The target is a LysR family transcriptional regulator from Mailhella, possibly a single domain of it: MKIPVKVRYRLWLECENEYVFGNGVAALLLGVEELGSLKKAAESLDMPYRGAWGRIHKAEKALGIALLDRPSDRQKGVTLTEDGRRLLEFFQRVDGQCGDHLARCLEEENPEYFEIDGIGH

The starting design is an 89-residue minibinder: MSELDKQKKEIYKLIKKLQRKIRKYKRKVKKGKASEKDKEKLEKLEKIYKKAKIYYLVIRYRIENGMHSSNDGKKLKEIKKEFEEVINE

In silico complex, binder last:
Amino acid sequence: MKIPVKVRYRLWLECENEYVFGNGVAALLLGVEELGSLKKAAESLDMPYRGAWGRIHKAEKALGIALLDRPSDRQKGVTLTEDGRRLLEFFQRVDGQCGDHLARCLEEENPEYFEIDGIGH
Amino acid sequence: MSELDKQKKEIYKLIKKLQRKIRKYKRKVKKGKASEKDKEKLEKLEKIYKKAKIYYLVIRYRIENGMHSSNDGKKLKEIKKEFEEVINE
């Protein structure tokens, strides 16, 4: 009889030992780019809208770059800066590779004392 | 398996299906063999893919923070339905 285990991982970015960018911030930025709304992205995370802005500003301050372009021409609302888009794409690319590699590793495992629960993630 | 873990597994599988289908249609477009309907399907699939990526990040964020499911899987079912509708056209 084997012990069931779940294997998880998390990727985050730090700047000068400060946590600045992980799944939460990535979801907020992707929500702005793809859903057209930071508010909708925040709602999906059960996060107050002001809290979402707080997380973005904290990341921007630690990174020394702007991630969102705020005032624009009013009617369009918030958009990603080019730096924000590049950082989001970098994070998603590396994170996707990590997840895919972990799934492959786990498919090849047959540990004697553990049963891997939920292969791939 | 928790509800969030079930949804995470399902959305990951859907993302892989979307990636394969998008790659197929992109190759047809690159070779000049894509019909106008093929191009419409590609556009729809890319929109669904982006929704799926957002949902996948949301689920993982919730798991990291010990949260419960935000909508009991309703959003996941909607995304899966959109995918099936495009594929079966």

The binder's second helix lies along a mostly helical target surface, meeting Asn23, Ala26, Ala27, Leu30, Glu34, Leu45, Met47, Arg55 and Asp95. Its first helix reaches the target's Lys6, Arg8, Asp100 and His121. All structures and binding effects here are computed rather than measured, and may be mistaken. Each variant makes one or more swaps in the incumbent, the best binder so far, and is compared with it.

Q: How would you describe the impact of Leu57→Arg on binding?

A: Positive, by prediction, and this variant becomes the incumbent. In the second helix, leucine rests against the target's Asn23, Ala26 and Ala27. Arginine keeps the alanine contacts, reaches Leu30, hydrogen-bonds to Asn23 and forms a salt bridge with Asp95. Its long stem and charged tip probably suit a spot where nonpolar surface borders an acid.

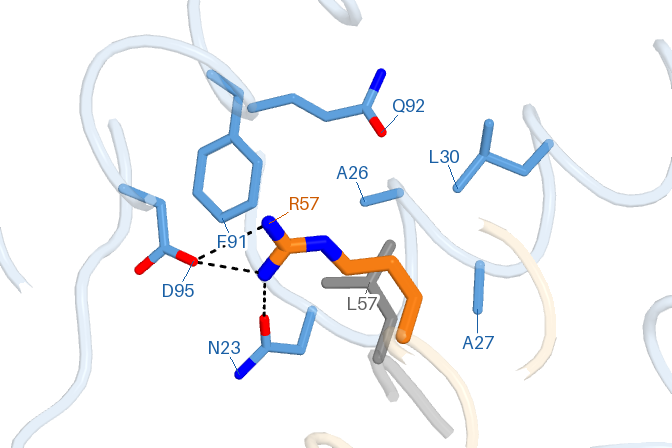
Leu57→Arg near target Asn23, Ala26, Ala27, Leu30 and Asp95, with the old side chain gray, the new one orange and target residues blue. Here and below, any dashes link polar atoms that lie close in one sampled model; the discussion ignores those that don't recur across predictions.

Q: How do Asp5→Glu, Lys50→Leu and Tyr61→Trp together alter the way the binder recognises the target?

A: Predicted recognition worsens sharply, so the incumbent stays. Beforehand, Asp5 in the first helix pairs with target Lys6 and Arg8. In the second, Lys50 grazes target Glu34, while Tyr61 lies against Asn23, Gly24, Leu45 and Met47 and hydrogen-bonds to Arg55. The variant cannot be placed reliably on the target, so contacts cannot say which swap is responsible.

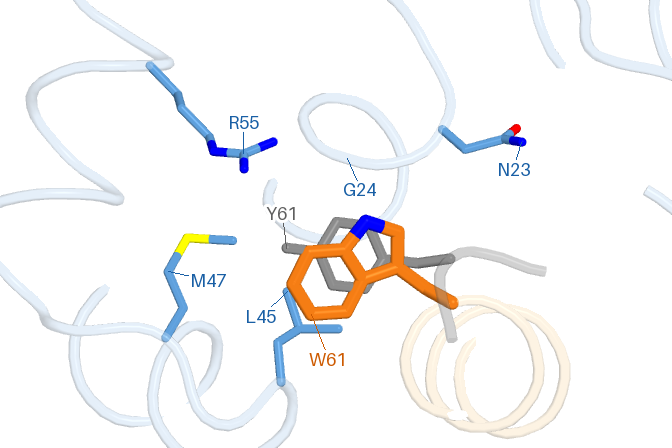
Tyr61→Trp with target Asn23, Gly24, Leu45, Met47 and Arg55.

Q: If a variant with Arg57→Gln, Arg60→Tyr and Arg62→Lys were made, would it lose grip on the target?

A: Yes, its predicted grip loosens greatly, and it is dropped. In the incumbent's second helix, Arg57 and Arg60 both pair with target Asp95, and Arg62 with Asp46. No dependable bound arrangement emerges for the variant. Removing both positive charges beside Asp95 is a plausible cause, though no swap is isolated.

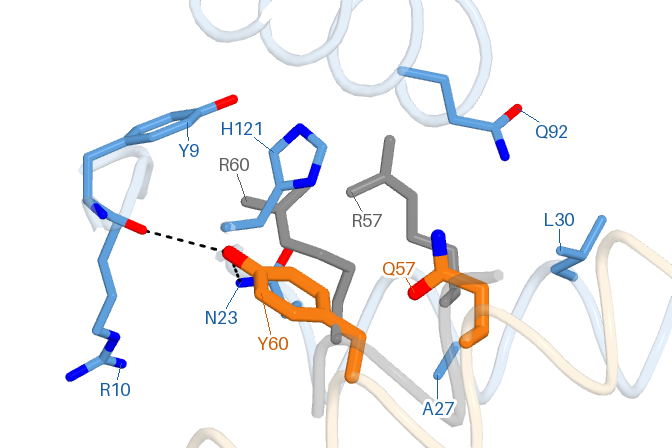
Arg57→Gln and Arg60→Tyr with target Tyr9, Asn23, Ala27, Leu30 and His121.

Q: Characterise the binding outcome of Lys8→Glu, Tyr12→Lys and Arg62→Lys.

A: Impaired binding is predicted, and none is kept. In the first helix, Glu8 removes a like-charge encounter with target Arg8 and trades packing on Gly120 and His121 for a hydrogen bond to the His121 backbone. Lys12 still touches target His121 but lacks tyrosine's hydrogen bond to Asp100. Lys62 preserves arginine's links to target Ser44 and Asp46. The changes on the first helix therefore look the likelier cause.

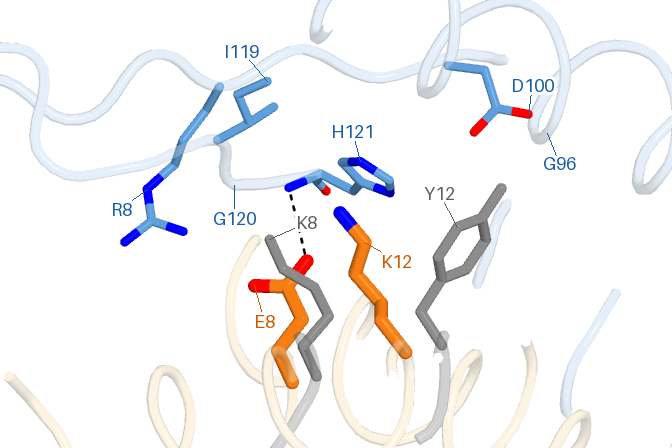
Lys8→Glu and Tyr12→Lys with target Arg8, Asp100, Gly120 and His121.

Q: Claim: the Arg60→Leu variant and the incumbent bind the target about equally. True or false?

A: False; the variant is predicted to bind far worse and is discarded. Leucine keeps the contact with target Asn23 but loses the salt bridge to Asp95 and the hydrogen bond to the His121 backbone. Binder Arg62 also parts from target Asp46. Position 60 appears to need arginine's reach and charge.

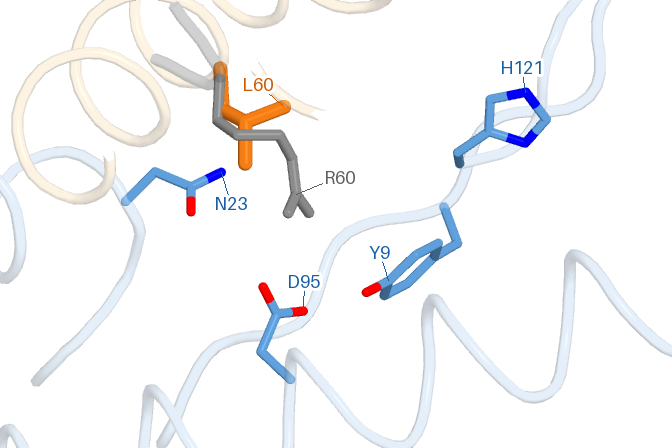
Arg60→Leu with target Tyr9, Asn23, Asp95 and His121.

Q: May I ask whether Lys53→Gln reduces how well the binder holds onto the target?

A: No, the modelled hold is about the same, and the incumbent remains. Either side chain leans from the second helix onto target Leu30, which requires no charge. A new hydrogen bond from binder Arg57 to target Gln92 brings no evident benefit.

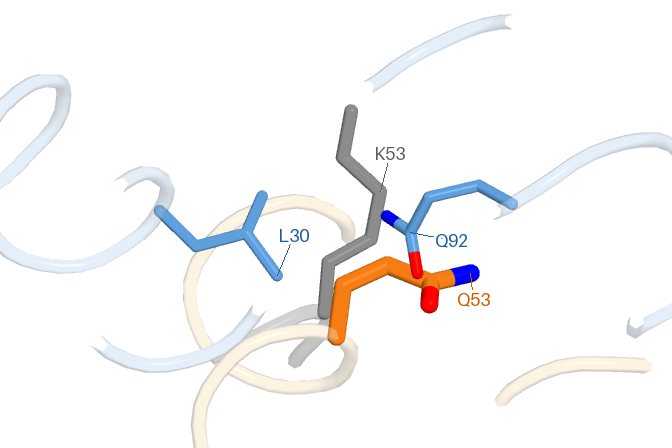
Lys53→Gln with target Leu30 and Gln92.

Q: What impact does Asp5→Glu have on binding by itself?

A: Negative, the prediction says, so Asp5 stays. Aspartate pairs with both Lys6 and Arg8 of the target, but glutamate only with Arg8, and binder Ile63 loses its contact with that arginine. The charge is identical, so the extra length probably spoils the fit.

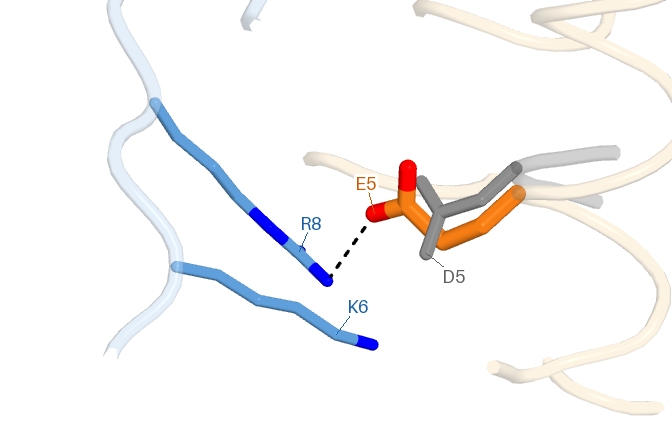
Asp5→Glu with target Lys6 and Arg8.

Q: How does combining Asp5→Glu, Lys8→Arg and Ile63→Asn alter recognition of the target?

A: Computed recognition worsens greatly, and the variant is set aside. Glu5 again misses target Lys6. The binder's new Arg8 hydrogen-bonds to the target's His121 backbone but, like lysine, sits near the positive target Arg8. In the second helix, Ile63 packs against that target arginine, whereas Asn63 finds no lasting partner. The drop exceeds that of Asp5→Glu alone, suggesting that one or both companion swaps add harm.

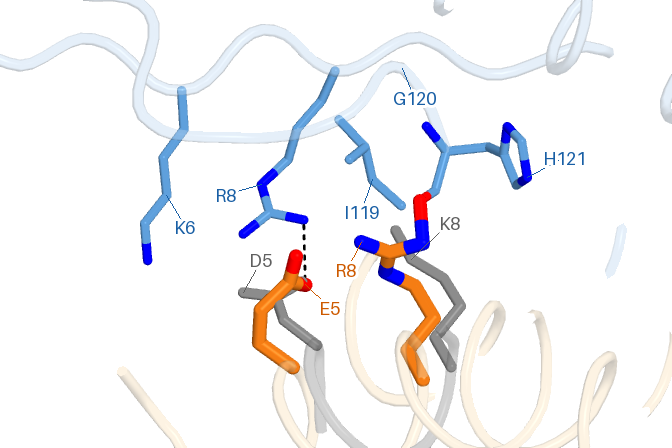
Lys8→Arg and Asp5→Glu with target Lys6, Arg8, Gly120 and His121.

Q: Would a Val58→Thr variant lose grip on the target?

A: No, its predicted grip stays about level, and Val58 is retained. Both residues sit against target Leu45 from the second helix. Threonine is branched and similar in size to valine, which probably explains the tolerance.

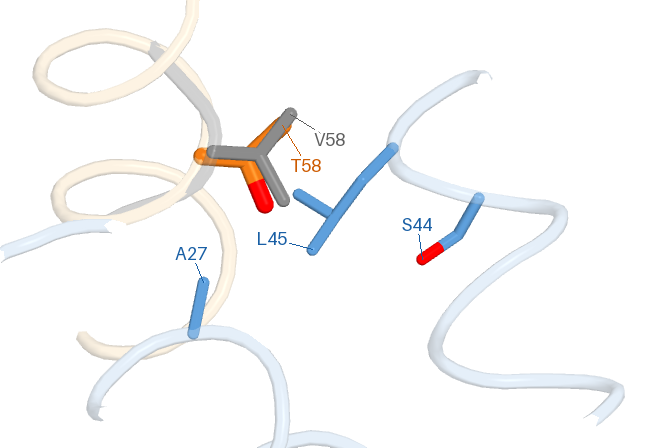
Val58→Thr with target Ala27, Ser44 and Leu45.

Q: Characterise the binding outcome of Lys53→Glu.

A: Essentially unchanged binding is predicted, so the incumbent stands. Glutamate keeps lysine's contact with target Leu30 and adds a hydrogen bond to Gln92. With positive, neutral and negative side chains faring alike, charge seems to matter little here.

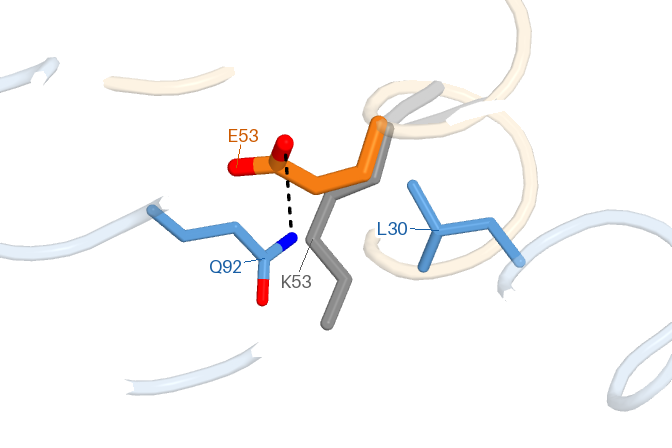
Lys53→Glu with target Leu30 and Gln92.

Q: Claim: the Val58→Tyr variant and the incumbent bind about equally. True or false?

A: False; the variant binds worse in the prediction and is not kept. Tyrosine touches target Ser44 as well as Leu45, but binder Tyr61 loses its hydrogen bond to target Arg55, and binder Arg62 loses its bond to the Ser44 backbone. The ring may crowd its neighbours in a space that accepts valine or threonine.

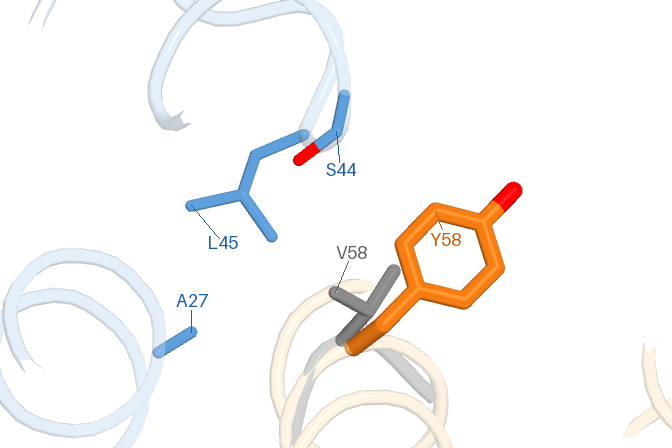
Val58→Tyr with target Ala27, Ser44 and Leu45.

Q: Does Tyr61→Phe reduce the binder's hold on the target?

A: No, the expected hold is much the same, and the incumbent continues. Without a hydroxyl, phenylalanine gives up the hydrogen bond to target Arg55, yet it still covers Asn23, Gly24, Leu45 and Met47. The ring appears to do most of the work.

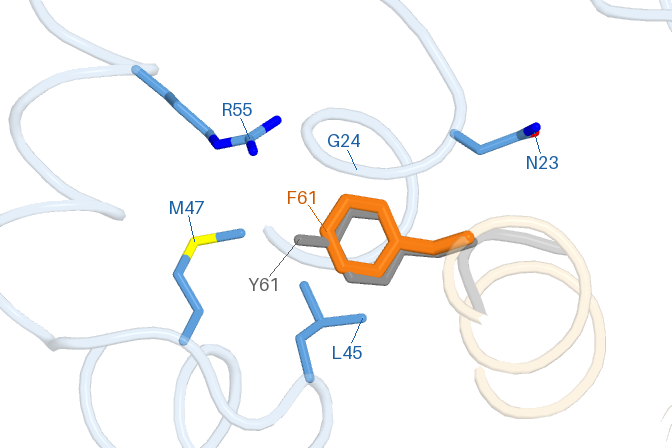
Tyr61→Phe with target Asn23, Gly24, Leu45, Met47 and Arg55.

Q: How would you describe the joint impact of Ile54→Val, Tyr56→Lys and Met67→Gln?

A: Strongly negative, as modelled, and all are dropped. In the second helix, Val54 keeps isoleucine's contacts with target Leu30 and Glu34 and adds Gly31, while Lys56 loses tyrosine's hydrogen bond to the His121 backbone. In the following loop, Met67 lies on target Asp46, but Gln67 only brushes Leu45. Binder Tyr12 and Lys16 also release target Asp100. These scattered losses may add up, but no single swap can be blamed.

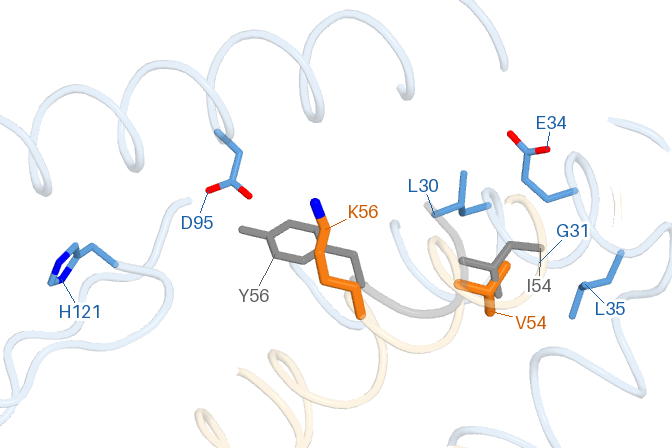
Ile54→Val and Tyr56→Lys with target Leu30, Gly31, Glu34 and His121.

Q: How do Lys51→Arg, Ile54→Phe and Tyr61→Trp alter the way the binder recognises the target?

A: Predicted recognition improves, making this the new incumbent. All sit in the second helix. Arg51 forms a salt bridge with target Glu34, which lysine hardly reaches. Phe54 extends isoleucine's coverage of target Leu30 and Glu34 to Gly31, Leu35 and Ser44. Trp61 leaves target Asn23, keeps Gly24, Leu45 and Met47, packs against Arg55 instead of hydrogen-bonding to it, and bonds to the Leu45 backbone. Broad rings plausibly fit the room beside these glycines, though the credit belongs to the set.

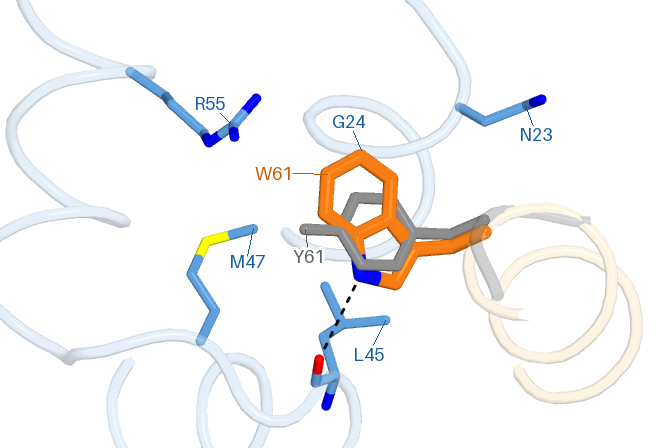
Tyr61→Trp with target Asn23, Gly24, Leu45, Met47 and Arg55.

Q: If the Lys50→Leu variant were made, would it lose grip?

A: No, its predicted grip tightens, and it takes over as incumbent. Lysine now rests on target Glu33, while leucine lies against both Glu33 and Glu34. Binder Lys53 regains contact with target Leu30, and Phe54 reaches Ala27. Leucine may help by packing on the glutamates' carbon stems and by favouring a helix. Leu50 and Trp61 both fared badly earlier alongside Glu5, so a combination can misrepresent its members.

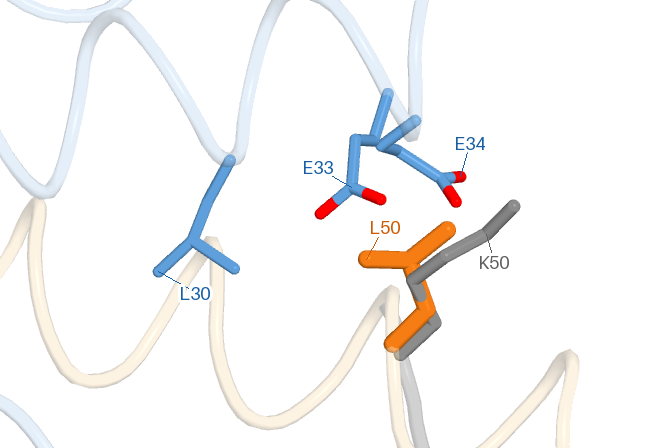
Lys50→Leu with target Leu30, Glu33 and Glu34.

Q: Characterise the binding outcome of Trp61→Glu.

A: Severely impaired binding is predicted, so Trp61 stays. Glutamate gains a salt bridge to target Arg55 and hydrogen bonds to Asn23 and the Gly24 backbone, but of tryptophan's packing it retains only Leu45. Binder Glu64 also loses its bond to target Asn23. Polar links apparently cannot replace an aromatic face here, consistent with phenylalanine matching tyrosine.

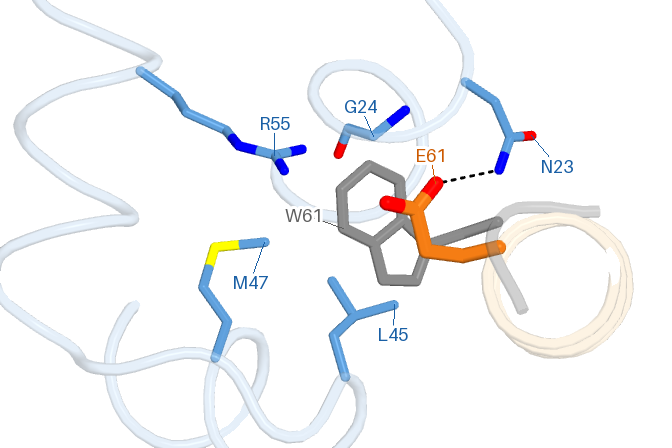
Trp61→Glu with target Asn23, Gly24, Leu45, Met47 and Arg55.

Q: Claim: the Glu64→Pro variant and the incumbent bind about equally. True or false?

A: False; the variant is computed to bind worse and is rejected. Late in the second helix, glutamate forms a salt bridge with target Arg10 and a hydrogen bond with Asn23. Proline merely touches Arg10. The lost polar links probably explain the decline, and proline may also strain the helix.

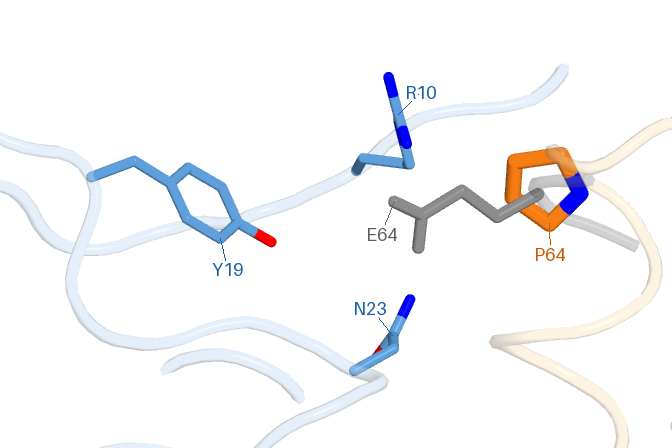
Glu64→Pro with target Arg10, Tyr19 and Asn23.

Q: Do Ser2→Asp, Lys47→Arg and Arg57→Glu reduce the binder's hold on the target?

A: Yes, the predicted hold is reduced, and the incumbent is unchanged. In the opening loop, Asp2 pairs with target Lys6, which serine only grazes. In the second helix, Arg47 remains as marginal to target Glu34 as lysine. Glu57 keeps target Ala27 and Leu30, loses Asn23, Ala26 and Phe91, and faces Asp95 with a like charge. That reversal is the likeliest cause, although it is not tested alone.

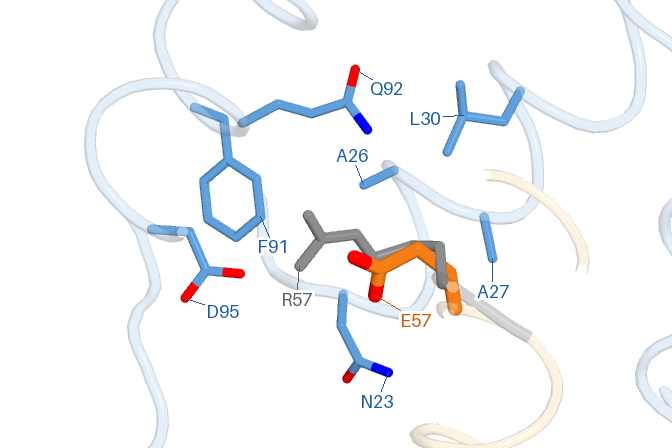
Arg57→Glu with target Asn23, Ala26, Ala27, Leu30, Phe91 and Asp95.

The best design overall carries Lys50→Leu, Lys51→Arg, Ile54→Phe, Leu57→Arg and Tyr61→Trp. Its interface is confidently modelled, and it is predicted to bind far better than the start.

Its sequence is: MSELDKQKKEIYKLIKKLQRKIRKYKRKVKKGKASEKDKEKLEKLEKIYLRAKFYYRVIRWRIENGMHSSNDGKKLKEIKKEFEEVINE

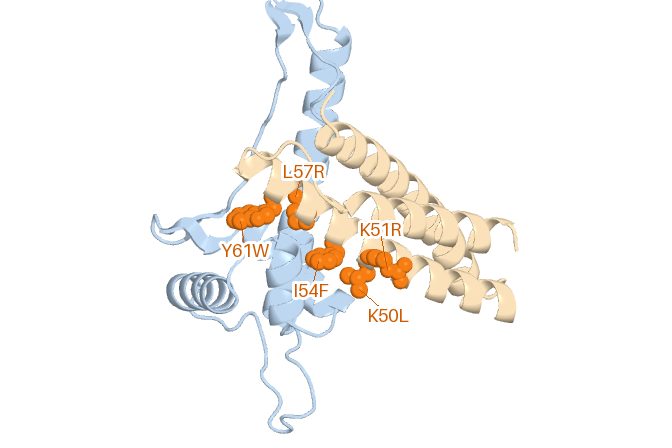
The final complex, with the target pale blue, the binder pale orange and side chains that differ from the start as orange spheres.

The predictions favour an interface carried by the binder's second helix. They want arginines at 57 and 60 beside target Asp95, and an aromatic ring at 61 over target Gly24, Leu45 and Met47. They favour leucine at 50 against target Glu33 and Glu34, and, as a set, Arg51 beside target Glu34, Phe54 over target Leu30 and Gly31, and tryptophan as the ring at 61. Position 58 suits a small branched side chain, while 53 accepts either charge or none. Acids are preferred opposite the target's basic residues: aspartate at 5 for Lys6 and Arg8, and glutamate at 64 for Arg10.

The same predictions advise against lengthening Asp5, putting a bulky ring at 58, removing the charge at 60, replacing the ring at 61 with an acid, placing proline at 64 and, less certainly, setting an acid at 57 opposite target Asp95.